# Recognition of a bacterial HTH cro/C1-type domain-containing protein by an antibody Fv

Target sequence: MQEIEQKYLYNISKNIKKFRENKEFSQEFLAEQVECSREFINRVENRKEDVSLKMLLKIAYFLEIQPQKFFDNVV

Starting Fv, with each chain numbered sequentially: VH: QVQLVQSGAEVKKPGASVKVSCKASGYDFTDYNLHWVRQAPGQGLEWMGYIYAGKDRTEYNQKFKDRVTMTRDTSTSTVYMELSSLRSEDTAVYYCARLQLASGEDAYWGQGTLVTVSS VL: DVVMTQSPLSLPVTLGQPASISCRSSQSVVNDDGDSLLHWFQQRPGQSPRRLIYKASNRDSGVPDRFSGSGSGTDFTLKISRVEAEDVGVYYCSQSVNGKATFGGGTKVEIK

Predicted complex (target, then binder):
Amino acid sequence: MQEIEQKYLYNISKNIKKFRENKEFSQEFLAEQVECSREFINRVENRKEDVSLKMLLKIAYFLEIQPQKFFDNVV
Amino acid sequence: QVQLVQSGAEVKKPGASVKVSCKASGYDFTDYNLHWVRQAPGQGLEWMGYIYAGKDRTEYNQKFKDRVTMTRDTSTSTVYMELSSLRSEDTAVYYCARLQLASGEDAYWGQGTLVTVSS
Amino acid sequence: DVVMTQSPLSLPVTLGQPASISCRSSQSVVNDDGDSLLHWFQQRPGQSPRRLIYKASNRDSGVPDRFSGSGSGTDFTLKISRVEAEDVGVYYCSQSVNGKATFGGGTKVEIK
Repeated sequence: MQEIEQKYLYNISKNIKKFRENKEFSQEFLAEQVECSREFINRVENRKEDVSLKMLLKIAYFLEIQPQKFFDNVV
Repeated sequence: QVQLVQSGAEVKKPGASVKVSCKASGYDFTDYNLHWVRQAPGQGLEWMGYIYAGKDRTEYNQKFKDRVTMTRDTSTSTVYMELSSLRSEDTAVYYCARLQLASGEDAYWGQGTLVTVSS
Repeated sequence: DVVMTQSPLSLPVTLGQPASISCRSSQSVVNDDGDSLLHWFQQRPGQSPRRLIYKASNRDSGVPDRFSGSGSGTDFTLKISRVEAEDVGVYYCSQSVNGKATFGGGTKVEIK
């Protein structure tokens, strides 16, 4: 249980940063799109804050990334 | 395998327009931006702009803003760069590239398209 | 807007000796996530460019460890610890803050 949880929470955080960077978004620009603070995006990307499923789906929508890709291992 | 294949060389007269294509394969086309970078003979690299392949969002170098248009066709996974009002100083090799200038993912470059502008 | 100034323009080097290339930006290249968005590219004769270093100091996959990047704010350096024949080419720095890129003018590395 805890191993699966930590693995996928790590993957989500790393993939949010990666996909944001791939689209050339600053943290502020992404935060504006999903209506949260830049500090929240920063904490999520650094594993200091969990992201809700609803927020993850908002992020996926604005980055135009299929939601399942946020769970992929970061190599 | 990721590939970016560009259209062939062009010879144009001053005042004309050129449209260079870049067909992407081997990855999810809408997941990445595609950049255009040109290089005049014997000169350095010059960034022209990028297009967000998933939406019609572009970012242009101010130098080219009034003359460049970038478009894409998601059904063929192809990006186009059109440069109008051509001058002799626009003679260059034009590269398309899948760049993630902020991330460590692999970057890929097209083979380049020589555009020659002469009378 | 952001001007990237490289020095030297030409760098003749002896095989096996170190080489150092400087890049200076007209304004900070630090992004709002704290990363320095300064990158280094190599273009060998007759080839498309290749990225070597991203975010000031991170080597791309397959780049030999004799290449290293350092610096912060507006001053950055690319070092080659021991130059090999395959390192001949032109090296460009580039910044990408706010999604707009600019390249330095290039440094031509050649074996003397």

All structures and effects described here are computed from models of the binding interface, not measured.

## Heavy-chain Y52S

Heavy-chain Y52, in CDR-H2, lies against target K23 and hydrogen-bonds to it and to the backbone of L63. With serine, predicted binding is stronger, and the mutant becomes the parent.

S52 hydrogen-bonds to target E64. Heavy-chain R57 now reaches the target's K23 backbone and F25, while heavy-chain H35 meets E24. Removing the ring probably lets these neighbors settle against the target.

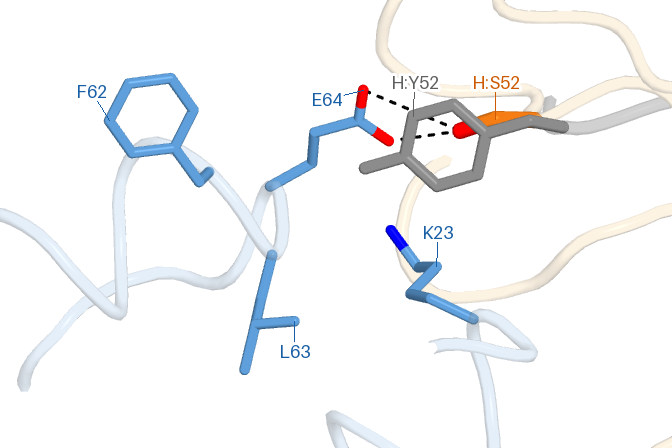
Heavy-chain Y52S near target K23, L63 and E64, with the old side chain gray, the new one orange and target residues blue. The close-ups each come from a single predicted structure, whose polar contacts are dashed; the discussion ignores those that don't recur across predictions.

## Light-chain D32N

Light-chain D32, in CDR-L1, contacts target S26, Q27 and R38. It hydrogen-bonds to the backbone of Q27 and E28, and through its own backbone to R38. The asparagine mutant is a far poorer predicted binder.

N32 keeps only a contact with R38, although light-chain D33 gains a hydrogen bond to Q27. The shape hardly changes, so the charge probably matters: a carboxylate is well suited to accepting hydrogen bonds from backbone NH groups at the start of a helix.

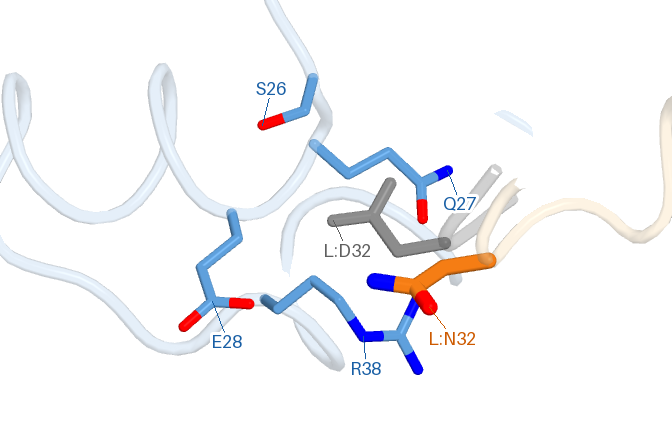
Light-chain D32N beside target S26, Q27, E28 and R38.

## Heavy-chain S52R

Heavy-chain S52 makes one hydrogen bond, to target E64. Arginine leaves predicted binding about the same, and serine stays.

R52 rests on target F25, while heavy-chain R57 loses its contacts with F25 and K23. One arginine seems to stand in for the other. A long, flexible side chain is thus tolerated at this position.

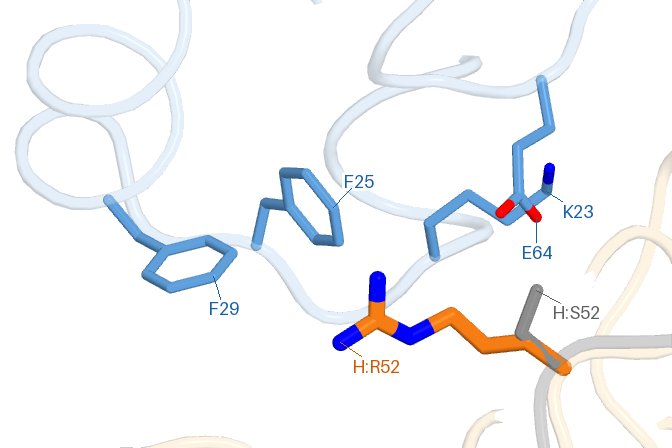
Heavy-chain S52R with target K23, F25 and E64.

## Light-chain D33Q

Light-chain D33 forms salt bridges with target K17 and R20 and touches Q27, but also lies near the acidic E21 and E45. Glutamine comes out behind in the prediction.

Q33 hydrogen-bonds to R20 and still touches Q27. Both salt bridges disappear, as does the one from light-chain D35 to K17. Attraction to the basic pair apparently outweighs repulsion from the glutamates.

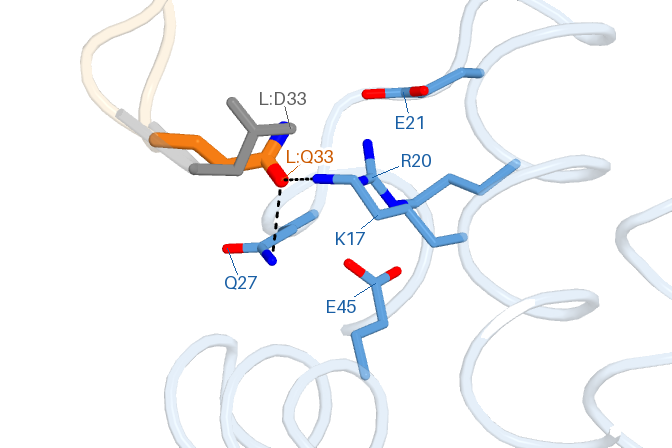
Light-chain D33Q among target K17, R20, E21, Q27 and E45.

## Heavy-chain K55Y + light-chain D32G

Heavy-chain K55 rests on target Y61 and E64 and hydrogen-bonds to both, while light-chain D32 holds the Q27 and E28 backbone. The double mutant is far inferior by the score.

The model finds no reliable placement for this Fv, so its contacts cannot be read. Given D32N, losing the aspartate may suffice, but K55Y could also contribute.

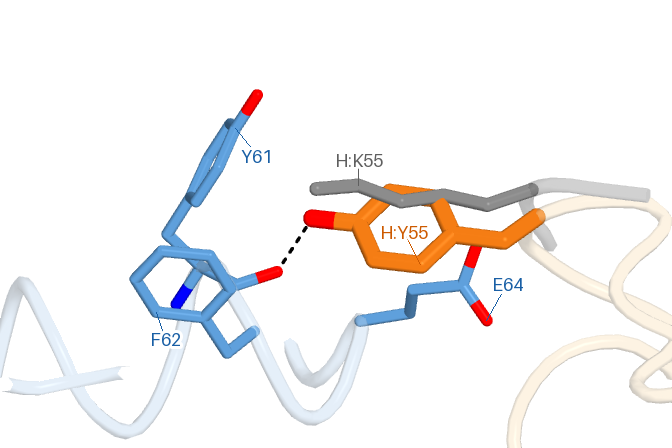
Heavy-chain K55Y near target Y61, F62 and E64.

## Heavy-chain Q100S + L101R

In CDR-H3, heavy-chain Q100 touches target N22, and L101 lies against E24, bonding to it through its own backbone. Predicted binding is much stronger with the two mutations, and both pass into the parent.

S100 hydrogen-bonds to N22, while heavy-chain S103 and E105 give up their bonds to that residue. R101 forms salt bridges with target E21 and E24, despite the nearby R20. Replacing a hydrophobic group with a cation between two carboxylates is a plausible source of the gain, though the serine's share is unresolved.

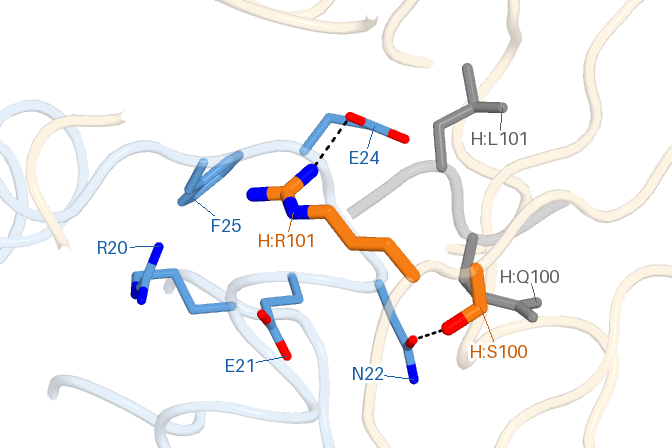
Heavy-chain Q100S + L101R near target R20, E21, N22 and E24, with the old binder overlaid on the new pose.

## Heavy-chain N33D + H35K

Heavy-chain N33 contacts target K23 and hydrogen-bonds to its backbone, whereas H35 only grazes E24. This pair yields a poorer predicted binder.

K35 forms a salt bridge with E24. D33 still touches K23, but the bond to its backbone gives way to a main-chain bond with N22. The new ion pair may add little because heavy-chain R101 already serves E24, and an aspartate side chain cannot donate a hydrogen bond as asparagine can.

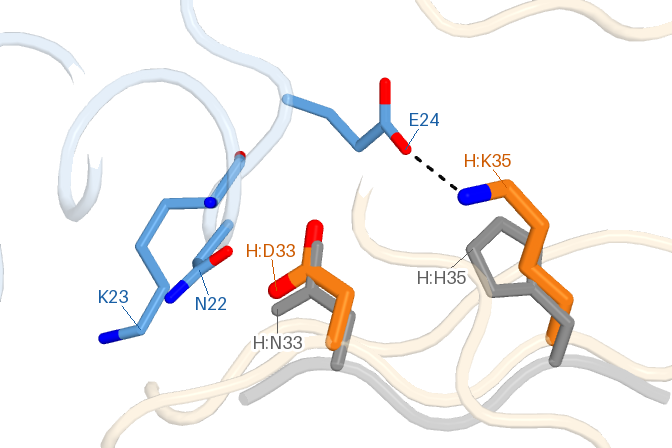
Heavy-chain N33D + H35K beside target N22, K23 and E24.

## Heavy-chain S52Y + R57F

Heavy-chain S52 bonds to target E64, and R57 engages F25 and the K23 backbone. With two aromatic residues in their place, the mutant falls far behind in the prediction.

The Fv shifts on the target. Both rings meet F29, and Y52 bonds to the backbone of E24 and S26. Heavy-chain T30 and N33 lose their hydrogen bonds to K23, and D31 leaves target I65. The rings seem to gain their contacts at the expense of CDR-H1.

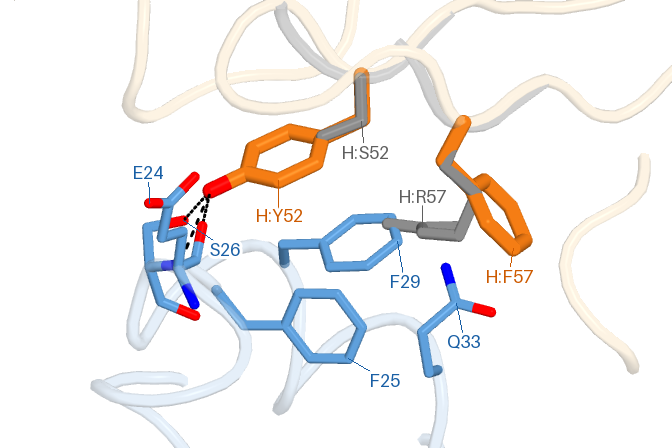
Heavy-chain S52Y + R57F near target E24, F25, S26 and F29, with the old binder overlaid on the new pose.

## Heavy-chain R57Y

Here heavy-chain R57, the partner of target K23 and F25, changes alone. The tyrosine mutant is about level by the score, and arginine is retained.

Y57 makes no consistent contact with the target, which suggests that the arginine's interactions are dispensable.

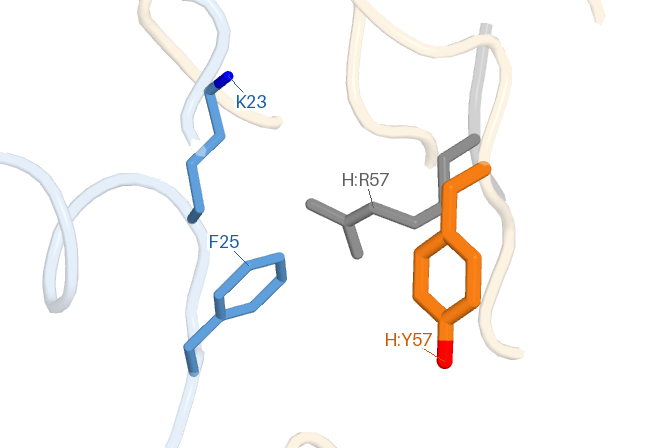
Heavy-chain R57Y with target K23 and F25.

## Heavy-chain Y32R + R57F

Heavy-chain Y32 rests on target N22, and R57 on F25 and the K23 backbone. Predicted binding becomes much weaker when both are replaced.

R32 keeps the N22 contact and adds a hydrogen bond, while F57 has no lasting partner. Since R57Y sheds the same contacts without penalty, these changes do not explain so large a drop.

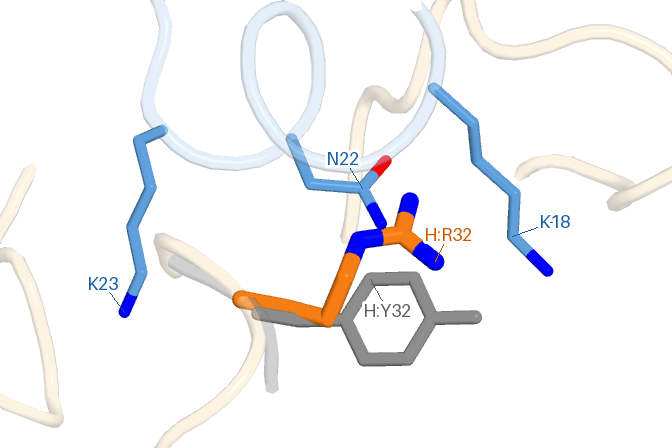
Heavy-chain Y32R near target K18, N22 and K23.

## Heavy-chain Y50I + light-chain D32N

Heavy-chain Y50 lies against target E24, and light-chain D32 is bonded to the Q27 and E28 backbone. The result is a much poorer predicted binder.

I50 scarcely reaches E24, and N32 makes only a hydrogen bond to E28. Light-chain D33 and D35 both lose their salt bridges to target K17. D32N is very costly by itself, so this mutant says little about position 50.

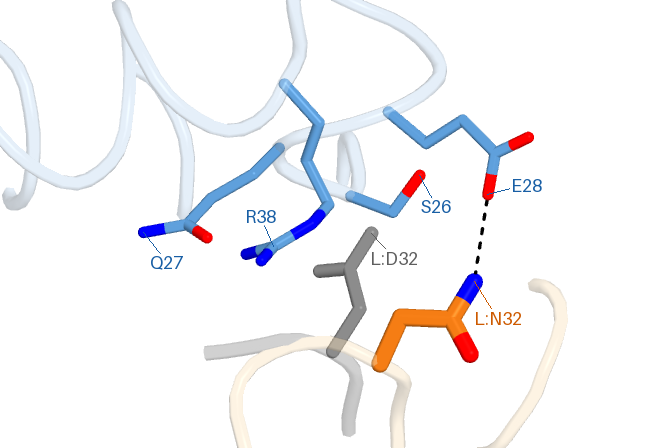
Light-chain D32N with target S26, Q27, E28 and R38.

## Heavy-chain K55N + R57D

In this parent, heavy-chain K55 touches target E64 and bonds to it through its backbone, while R57 contacts K23 and F25. The mutant is inferior by the score.

N55 preserves the E64 contacts and adds a hydrogen bond, but D57 finds no stable partner. The loop loses two positive charges and gains a negative one, which probably suits the region around target E24 and E64 less well.

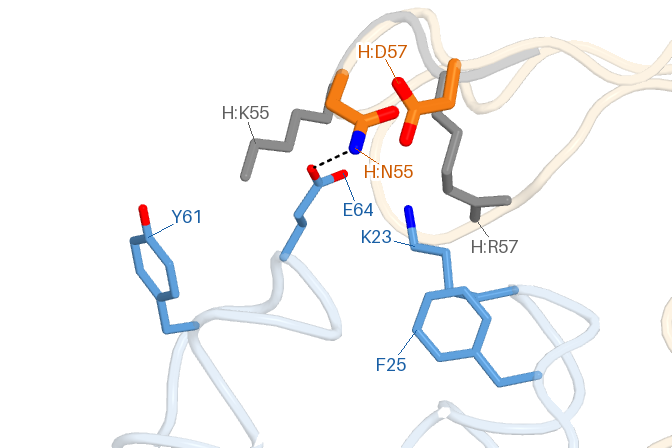
Heavy-chain K55N + R57D near target K23, F25, Y61 and E64.

## Heavy-chain Y32R + light-chain N31F

Heavy-chain Y32 contacts target N22, whereas light-chain N31 only brushes R20 and S26. Predicted binding is essentially unchanged, and neither mutation is kept.

R32 stays on N22 but approaches the like charge of target K18. F31 lies against target F25 and S26. A penalty and a gain may cancel, or both mutations may be nearly neutral.

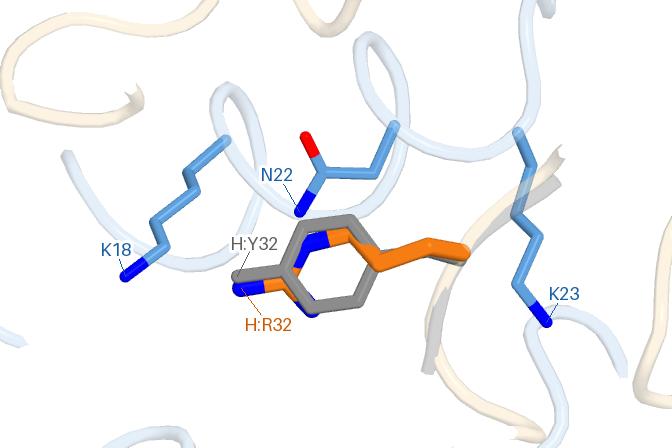
Heavy-chain Y32R beside target K18, N22 and K23.

## Heavy-chain D56G + light-chain N31E

Heavy-chain D56 has no persistent target contact, and light-chain N31 sits at the fringe of target R20 and S26. This mutant comes out ahead in the prediction and becomes the parent.

G56 also makes no steady contact, while E31 takes over the S26 contact from light-chain D32. Heavy-chain K55 gains a hydrogen bond to target Y61, R101 gains one to the F25 backbone, and S100 packs against N22. Glycine may relax CDR-H2 while removing a negative charge from it, but the two mutations cannot be credited separately.

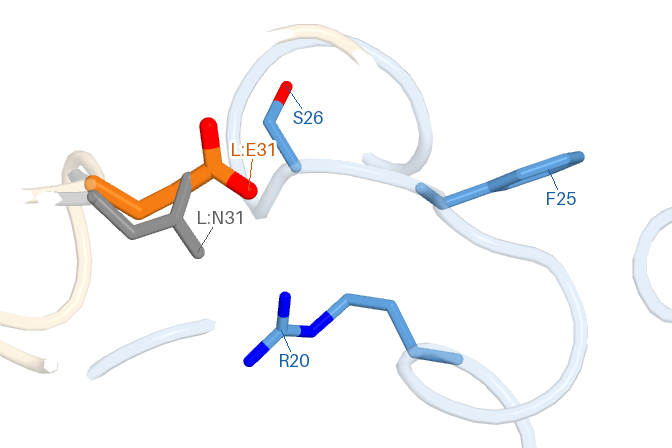
Light-chain N31E near target R20, F25 and S26.

## Heavy-chain S52H + light-chain G99Y

Heavy-chain S52 bonds to target E64, and light-chain G99, in CDR-L3, barely reaches E24. Together the mutations make predicted binding far weaker.

H52 contacts and hydrogen-bonds to both K23 and E64, while Y99 bonds to S26 and meets F29. However, the heavy-chain contacts of D31 with I65 and S100 with N22 are lost, along with the bond from K55 to Y61. One or both rings may wedge the Fv away from its established partners.

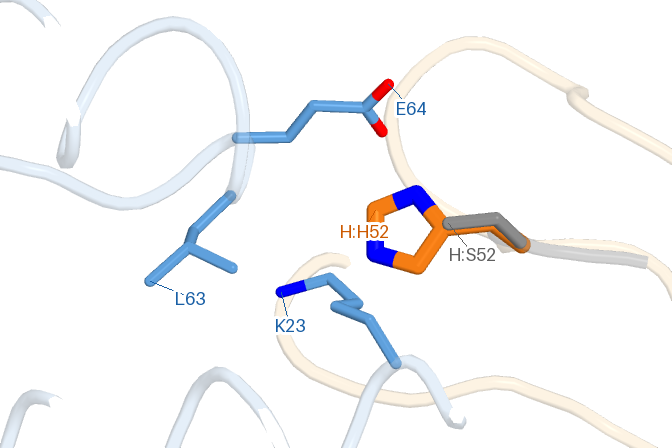
Heavy-chain S52H with target K23, L63 and E64.

## Heavy-chain D31S + R101L

Heavy-chain D31 touches target I65 and pairs with K69. R101 bridges E21 and E24 and bonds to the F25 backbone. Replacing both gives a poorer predicted binder.

S31 makes only glancing contacts, and L101 simply rests on E24. New hydrogen bonds from heavy-chain H35 to E24 and S52 to K23 do not compensate. The lost salt bridges are the likely cause, although their individual weights are unknown.

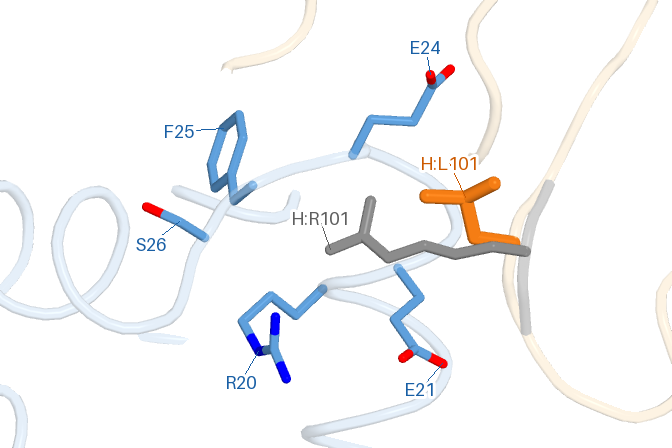
Heavy-chain R101L near target R20, E21, E24 and F25.

## Heavy-chain S52G

Glycine removes the hydroxyl that links heavy-chain S52 to target E64. The mutant runs about even in the prediction, and the parent stands.

G52 has no regular contact, and heavy-chain R57 trades its bond to the K23 backbone for a contact with F29. With serine, glycine and arginine all comparable, the benefit of Y52S probably comes from removing the tyrosine rather than from bonding to E64.

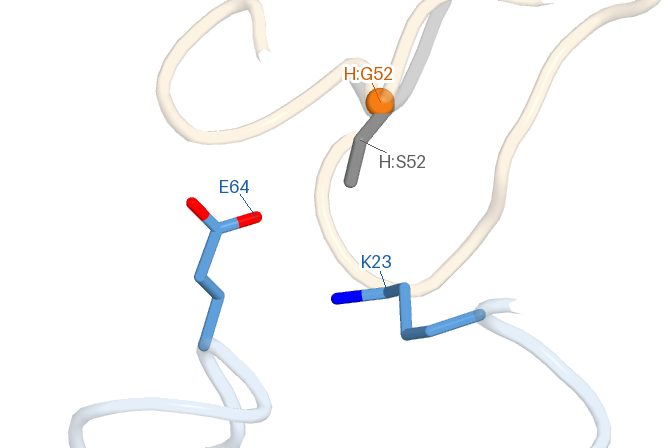
Heavy-chain S52G beside target K23 and E64.

## The resulting Fv

The best design carries heavy-chain Y52S + D56G + Q100S + L101R and light-chain N31E. Its interface is modelled with confidence, and its predicted binding is far stronger than that of the starting Fv.

Final sequence: VH: QVQLVQSGAEVKKPGASVKVSCKASGYDFTDYNLHWVRQAPGQGLEWMGYISAGKGRTEYNQKFKDRVTMTRDTSTSTVYMELSSLRSEDTAVYYCARLSRASGEDAYWGQGTLVTVSS VL: DVVMTQSPLSLPVTLGQPASISCRSSQSVVEDDGDSLLHWFQQRPGQSPRRLIYKASNRDSGVPDRFSGSGSGTDFTLKISRVEAEDVGVYYCSQSVNGKATFGGGTKVEIK

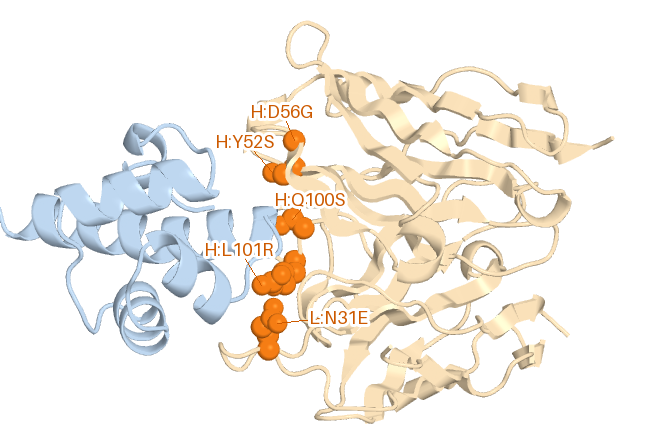
The final complex, with the target pale blue, the binder pale orange and the side chains that differ from the start as orange spheres.

## What the predictions favor

The clearest preferences are for aspartate at light-chain 32, against the target's Q27 and E28 backbone, and at light-chain 33, facing K17 and R20. Neutral amides substitute poorly at both.

Evidence from paired mutations favors arginine at heavy-chain 101, between target E21 and E24, together with serine at 100, beside N22. It also favors glycine at heavy-chain 56 combined with glutamate at light-chain 31. More tentatively, it supports keeping heavy-chain D31 opposite target K69, N33 on the K23 backbone, and K55 beside Y61 and E64.

Heavy-chain 52 does best with a small or flexible side chain, while 57 accepts tyrosine as well as arginine. The predictions argue against rings at 52, against making CDR-H2 more acidic, and against bulky additions that gain new contacts by displacing existing ones.